# Substitutions in a minibinder against a phage envelope protein

The target was a phage envelope protein from bacteria, possibly a single domain of it.

Target sequence: MFTVDQIEQAHSKVKSGADFPKYIAEIRQMGVTAFEIWVKDGHTIYFGEDGFQAKSLPQYDALVINDECDRKRFIHYLKIHQQGQTDFYTFCYHCAETGIEKWFVSLDDMLCFYFDKASIEVLEERIPH

Starting binder sequence: MLEEKKAELAELKAEQAAFRAELIEYKAKVEALGEEAKASGSPELQKEYEEAKKELKKMQKVNLKLEDKIEDVEDEIEKLEKKLAQ

This is the structural model for those sequences.
Amino acid sequence: MFTVDQIEQAHSKVKSGADFPKYIAEIRQMGVTAFEIWVKDGHTIYFGEDGFQAKSLPQYDALVINDECDRKRFIHYLKIHQQGQTDFYTFCYHCAETGIEKWFVSLDDMLCFYFDKASIEVLEERIPH
Amino acid sequence: MLEEKKAELAELKAEQAAFRAELIEYKAKVEALGEEAKASGSPELQKEYEEAKKELKKMQKVNLKLEDKIEDVEDEIEKLEKKLAQ
Repeated sequence: MFTVDQIEQAHSKVKSGADFPKYIAEIRQMGVTAFEIWVKDGHTIYFGEDGFQAKSLPQYDALVINDECDRKRFIHYLKIHQQGQTDFYTFCYHCAETGIEKWFVSLDDMLCFYFDKASIEVLEERIPH
Repeated sequence: MLEEKKAELAELKAEQAAFRAELIEYKAKVEALGEEAKASGSPELQKEYEEAKKELKKMQKVNLKLEDKIEDVEDEIEKLEKKLAQ
């Protein structure tokens, strides 16, 4: 069983992309099996075993998610974000603009899934490591 | 060639829209089955739930392949339109 404070404290140690695998290992040790980020306000839900959940606070005022999904533009925005060209808020704004409602990270499978407002998969990626 | 590709695109989009509706409906059924299995503790319902999740995963992959196919045809149309504009 874990708390959002424990996870956020572990996340605060991440100074660069090179620290990310260590962060993932740390939260897996805490019992996190998956997490999902909601584009509307940037909050994260962390999942553990036996249905356990912990939910972070909203990070920004609610964004309006476009009803139309533009997969091509989303993939472009995702690539530039992964290259370090946009911060978290800007990426979420781009997600909202292109109709992406949330993304889900499975730590058991090491996969990341992106979903539109109907909860239909738009893109599936393997997480490095 | 251009008009044939535009007709192909329209058919693919119609196919995807129909499949997307099926996918949304099936996803709701899988979620309901999951809740029923959890509440009942039934091994039989849990097995049905796991099988339904596998089928849902297959359907999601089919939808993603349709997306890729649509994008390929859209790219071909864009290429043809650029050639005709020269």

Every structure and outcome here reflects how a prediction model saw the interface, and none was measured at the bench.

## Trial 1: E71K

With E71K in its second helix, the binder scored level with the parent, the starting design. The glutamate had formed a salt bridge with target R71, whereas the lysine rested against target I75. Nonpolar contact from the lysine's long stem may have made up for the lost charge pair. The parent stayed unchanged.

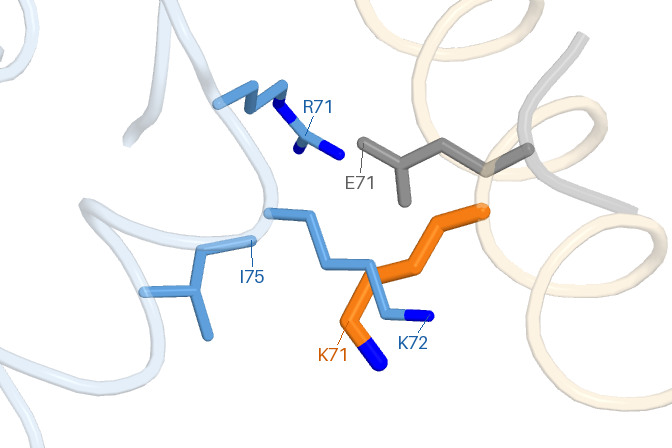
E71K is shown with target R71, K72 and I75, with the old side chain in gray, the new one in orange and the target's residues in blue. The close-ups each come from a single predicted structure, whose polar contacts are dashed; a bond that most other predictions lack is treated as absent in the text.

## Trial 2: K61M

K61M, also in the second helix, left predicted affinity about where it was. The lysine's salt bridge with target E124 gave way to a glancing contact from methionine. Elsewhere, binder K57 paired with target E121, and binder E71 settled against target K72. Either the original bridge was worth little or these new contacts compensated for it. The substitution was not kept.

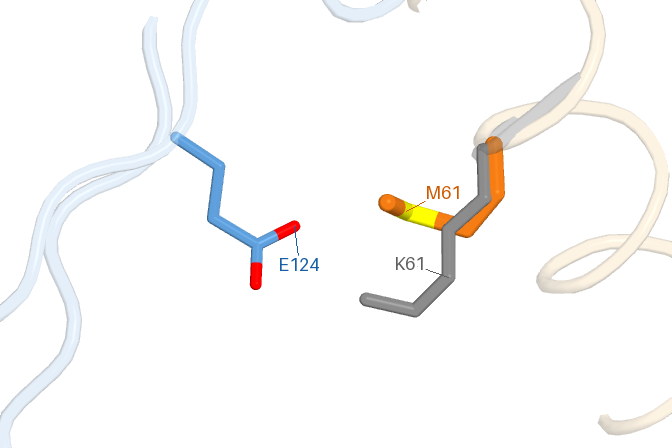
Binder substitution K61M is shown beside target E124.

## Trial 3: L23F

The first-helix substitution L23F scored below the parent and was dropped. Leucine had lain against I120, a hydrophobic residue in a target loop. The variant could not be placed reliably on the target, so its contacts offered no explanation, though the rigid aromatic ring may have been too bulky for the site.

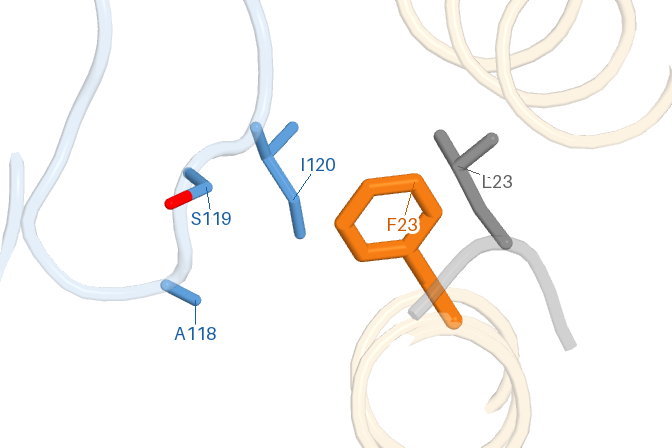
L23F is shown with target loop residues A118, S119 and I120.

## Trial 4: E78Q

Neutralizing a charge late in the second helix with E78Q made no real difference to the score. Glutamate and glutamine each only grazed target K72, which suggested that the charge contributed little in this design. The parent was retained.

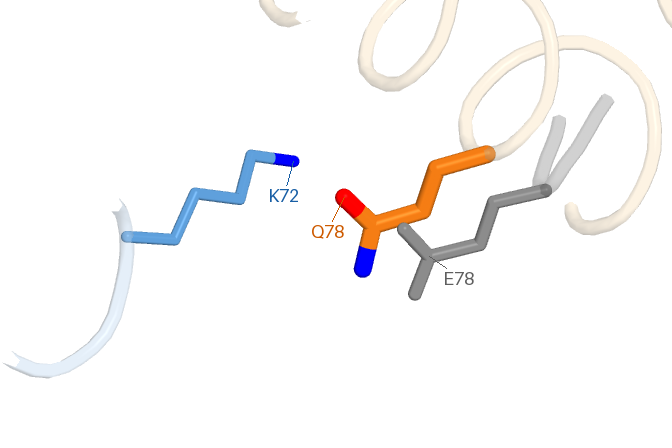
Binder substitution E78Q is shown near target K72.

## Trial 5: E71M

E71M was expected to enhance affinity greatly. Methionine gave up the salt bridge with target R71 and instead lay against both that arginine and I75 on the same target helix.

An arginine has a hydrocarbon stem beneath its charged tip, and together with an isoleucine it can offer a nonpolar surface to a flexible, uncharged side chain. Lysine had also reached I75 without a net gain, perhaps because it brought a positive charge close to target R71 and K72. The E71M design became the parent.

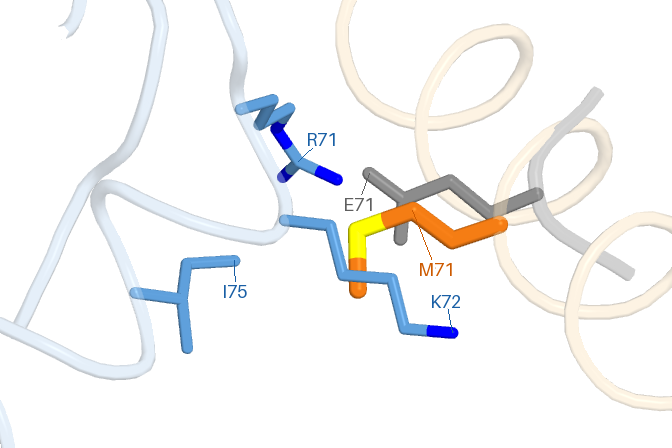
Binder substitution E71M is shown against target R71, K72 and I75.

## Trial 6: D68N

D68N, about a helical turn from the new methionine, scored below the parent and was set aside. The aspartate's salt bridge with target R71 became a hydrogen bond from asparagine, and binder M71 lost its contact with that arginine. The two side chains are nearly the same size, so the charge appeared to matter, possibly by holding the arginine where methionine could lie against it.

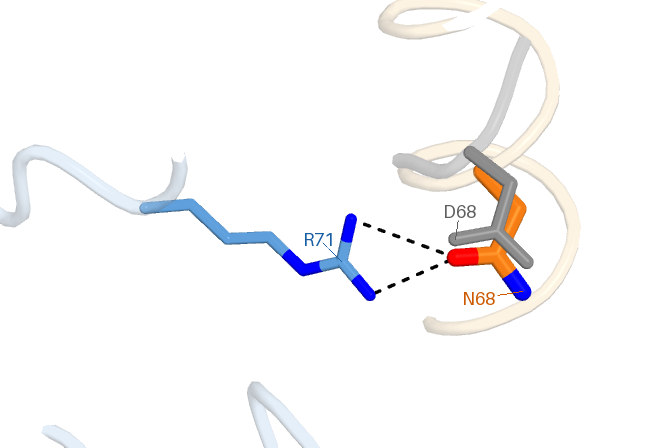
Binder substitution D68N is shown with target R71.

## Trial 7: D68P

Placing proline at the same position, D68P, was expected to reduce affinity sharply. No dependable arrangement of the complex emerged. Proline cannot replace the salt bridge with target R71, and it lacks the backbone amide hydrogen that a helix relies on, so it may also have distorted the binder's second helix. The aspartate stayed.

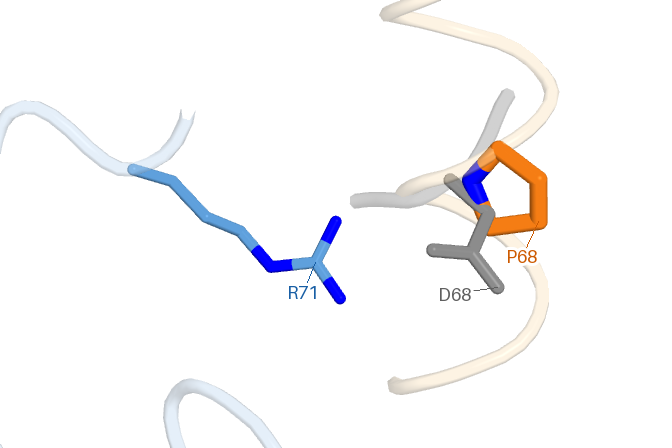
The D68P variant is laid onto the earlier design's pose, with target R71 drawn.

## Trial 8: D68E

The D68E variant scored far below the parent and was discarded. Glutamate preserved the negative charge, yet it made only slight contact with target R71 where aspartate had formed a salt bridge. Its extra methylene group probably carried the carboxylate out of position. Taken with the asparagine result, this suggested that the site needed both the charge and the short reach of aspartate.

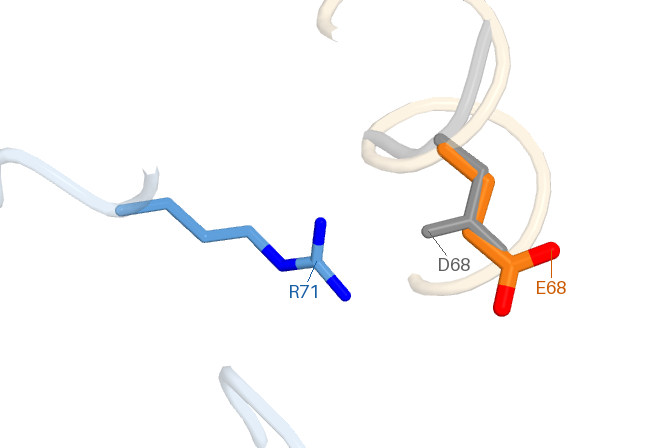
Binder substitution D68E is shown next to target R71.

## Trial 9: K27V

K27V in the first helix scored above the parent. Lysine had leaned on target S119, while the smaller valine merely brushed A118, S119 and I120 in that loop. The new contacts appeared on the binder's other helix, where Q60 formed a hydrogen bond to the backbone of target S119 and pressed against target I120.

The benefit may therefore have been indirect, with removal of the long lysine letting the loop sit closer to the glutamine. V27 joined M71 in the new parent.

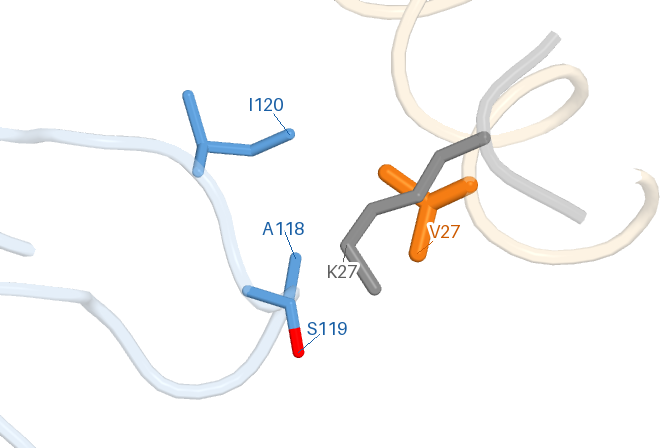
K27V is shown alongside target A118, S119 and I120.

## Trial 10: N63R

A large drop in predicted affinity followed N63R in the second helix. Asparagine had been only lightly in contact with target I120 and E121. Arginine lay against I120 and donated a hydrogen bond to the backbone of E121, but binder R20 and Q60 both lost contact with I120, and Q60 lost its bond to the target S119 backbone.

The large side chain seemed to have won its contacts by displacing more useful ones. The parent kept its asparagine.

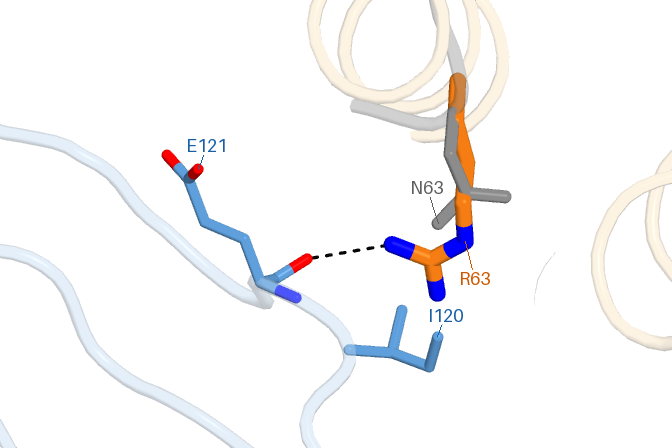
N63R is shown with target I120 and E121.

## Trial 11: E67L

E67L, next to D68 on the binder, was expected to enhance affinity. The glutamate had rested against target R71 without forming a salt bridge. Leucine maintained that contact, and its backbone now formed a hydrogen bond with the arginine. The design gained overall even though binder R20 drew away from target I120.

Leucine plausibly suited the arginine's stem better than an unpaired carboxylate, which is costly to shield from water. The parent now carried V27, L67 and M71.

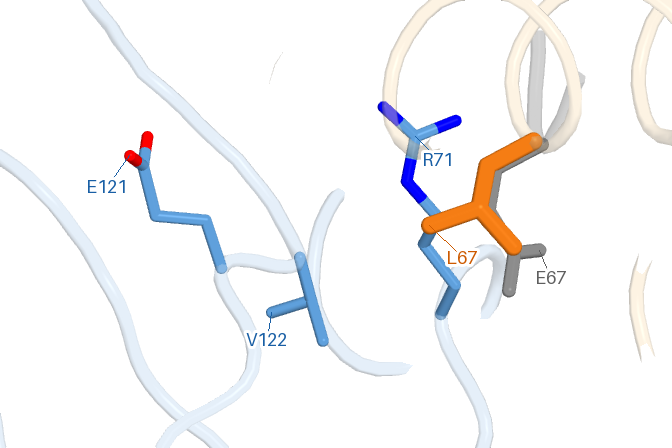
E67L is shown among target R71, E121 and V122.

## Trial 12: L64G

Removing a second-helix side chain through L64G gave a design that scored below the parent. Leucine had covered target E121 and V122, where the loop runs into a strand. Glycine lost that coverage and had only a faint contact with target R71. The missing nonpolar surface was a likely cause, and glycine's flexibility may also have loosened the helix. Leucine was retained.

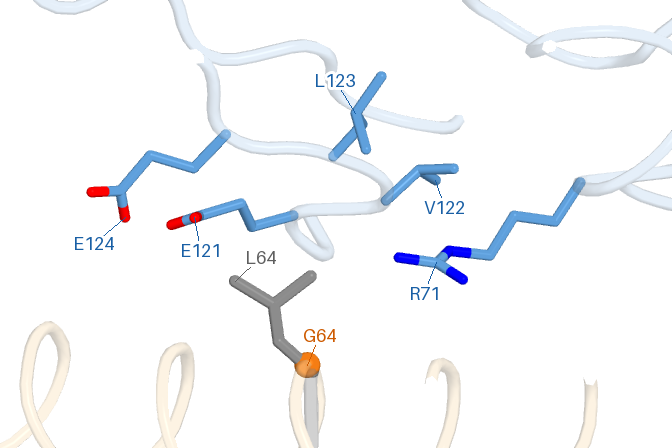
L64G is shown with target R71, E121, V122, L123 and E124.

## Trial 13: L23F

L23F, now made in the parent carrying V27, L67 and M71, scored far below that parent and was not adopted. Phenylalanine touched target S119 as well as I120, the leucine's partner, and binder R20 regained its contact with I120.

These added contacts did not explain the decline. Since the same substitution had also scored below the starting design, a poor fit of the ring against this loop remained a reasonable inference.

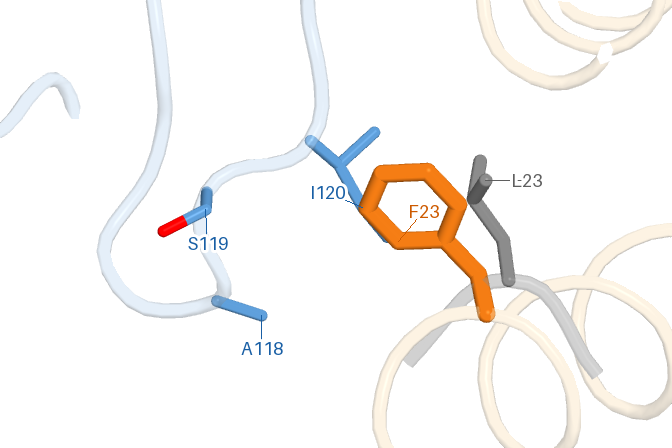
L23F is shown facing target A118, S119 and I120.

## Trial 14: D75F

D75F in the second helix scored on a par with the parent. The salt bridge with target K72 disappeared, and phenylalanine found no consistent partner on the target, while binder R20 returned to target I120. The bridge may have been worth little, as is common for charge pairs exposed to water, or the recovered contact may have offset its loss. The parent did not change.

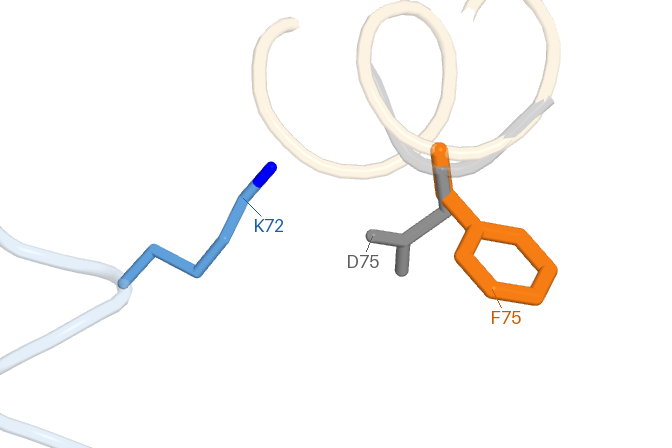
Binder substitution D75F is shown near target K72.

## Trial 15: D68F

The aromatic substitution D68F was expected to reduce affinity. Phenylalanine lay against target R71 in place of the salt bridge, and binder M71 lost its contact with the arginine, as it had with D68N.

Aromatic rings can interact favorably with arginine, but this one apparently could not replace a well-placed carboxylate. The nonpolar swaps that had helped at binder positions 67 and 71 did not extend to this position, and D68 remained.

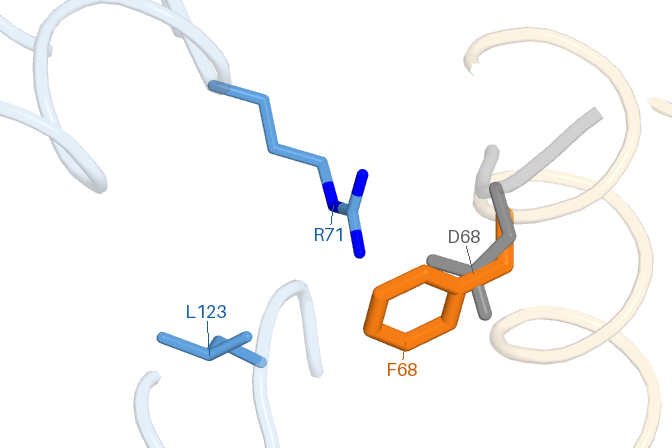
D68F is shown with target R71 and L123.

## Trial 16: L64K

With L64K, the binder scored below the parent. Lysine kept the leucine's contacts with target E121 and V122, reached L123, and formed salt bridges with E121 and E124.

The richer set of contacts did not account for the result. One possibility was that stripping water from the charged groups cost more than the bridges returned. Glycine and lysine both fell short here, which was consistent with a preference for a substantial hydrophobic side chain. The substitution was not kept.

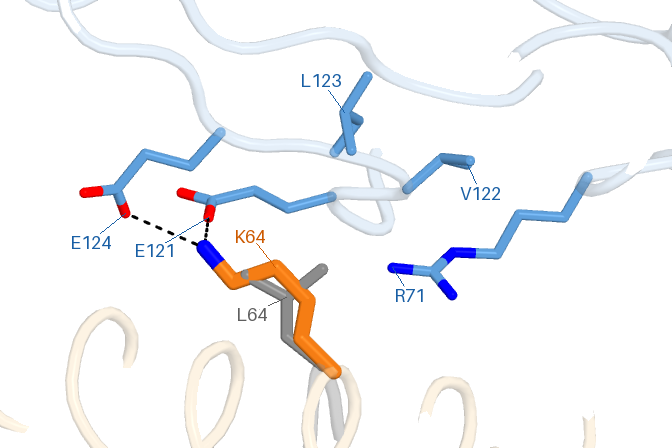
L64K is shown with target R71, E121, V122, L123 and E124.

## The final design and what the target favored

The best design came from trial 11. It carried K27V, E67L and E71M, scored far above the starting binder, and had a confidently predicted interface.

Final binder sequence: MLEEKKAELAELKAEQAAFRAELIEYVAKVEALGEEAKASGSPELQKEYEEAKKELKKMQKVNLKLLDKIMDVEDEIEKLEKKLAQ

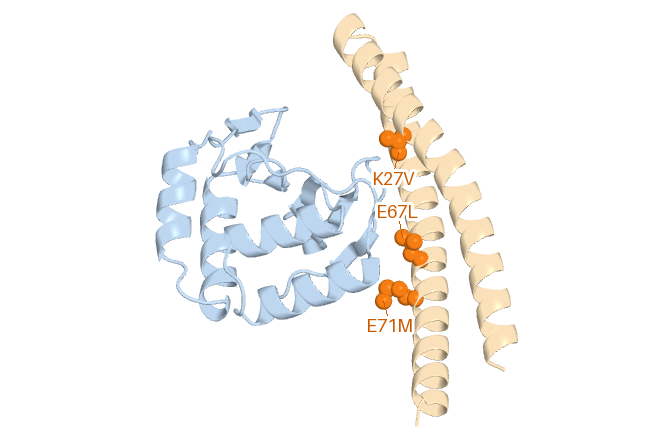
The whole final complex is shown with the target in pale blue, the binder in pale orange and the side chains that differ from the start as orange spheres.

Around target R71, the predictions favored a precisely placed negative charge with nonpolar neighbors. Binder D68 supplied the salt bridge, and every replacement tried there scored lower, including glutamate. Binder L67 lay against the arginine, while M71, the largest single gain, covered target R71, K72 and I75.

Along the target segment from D116 to V122, the predictions favored aliphatic side chains and room for backbone hydrogen bonds. Binder L23 and I24 met target I120, and L64 covered E121 and V122. A small valine at binder position 27 accompanied a closer engagement by Q60, which in the final design bonded to the backbone of target S119 and E121. Binder R20 paired with target D116, though neither R20, I24 nor Q60 was tested by substitution.

Other charges seemed less important. Binder D75 and E78 both paired with target K72 in the final model, yet earlier substitutions at those positions and at K61 had left the score about the same. The changes to avoid, according to the predictions, were an aromatic ring at binder position 23, arginine at 63, glycine or lysine at 64, and loss of the aspartate at 68.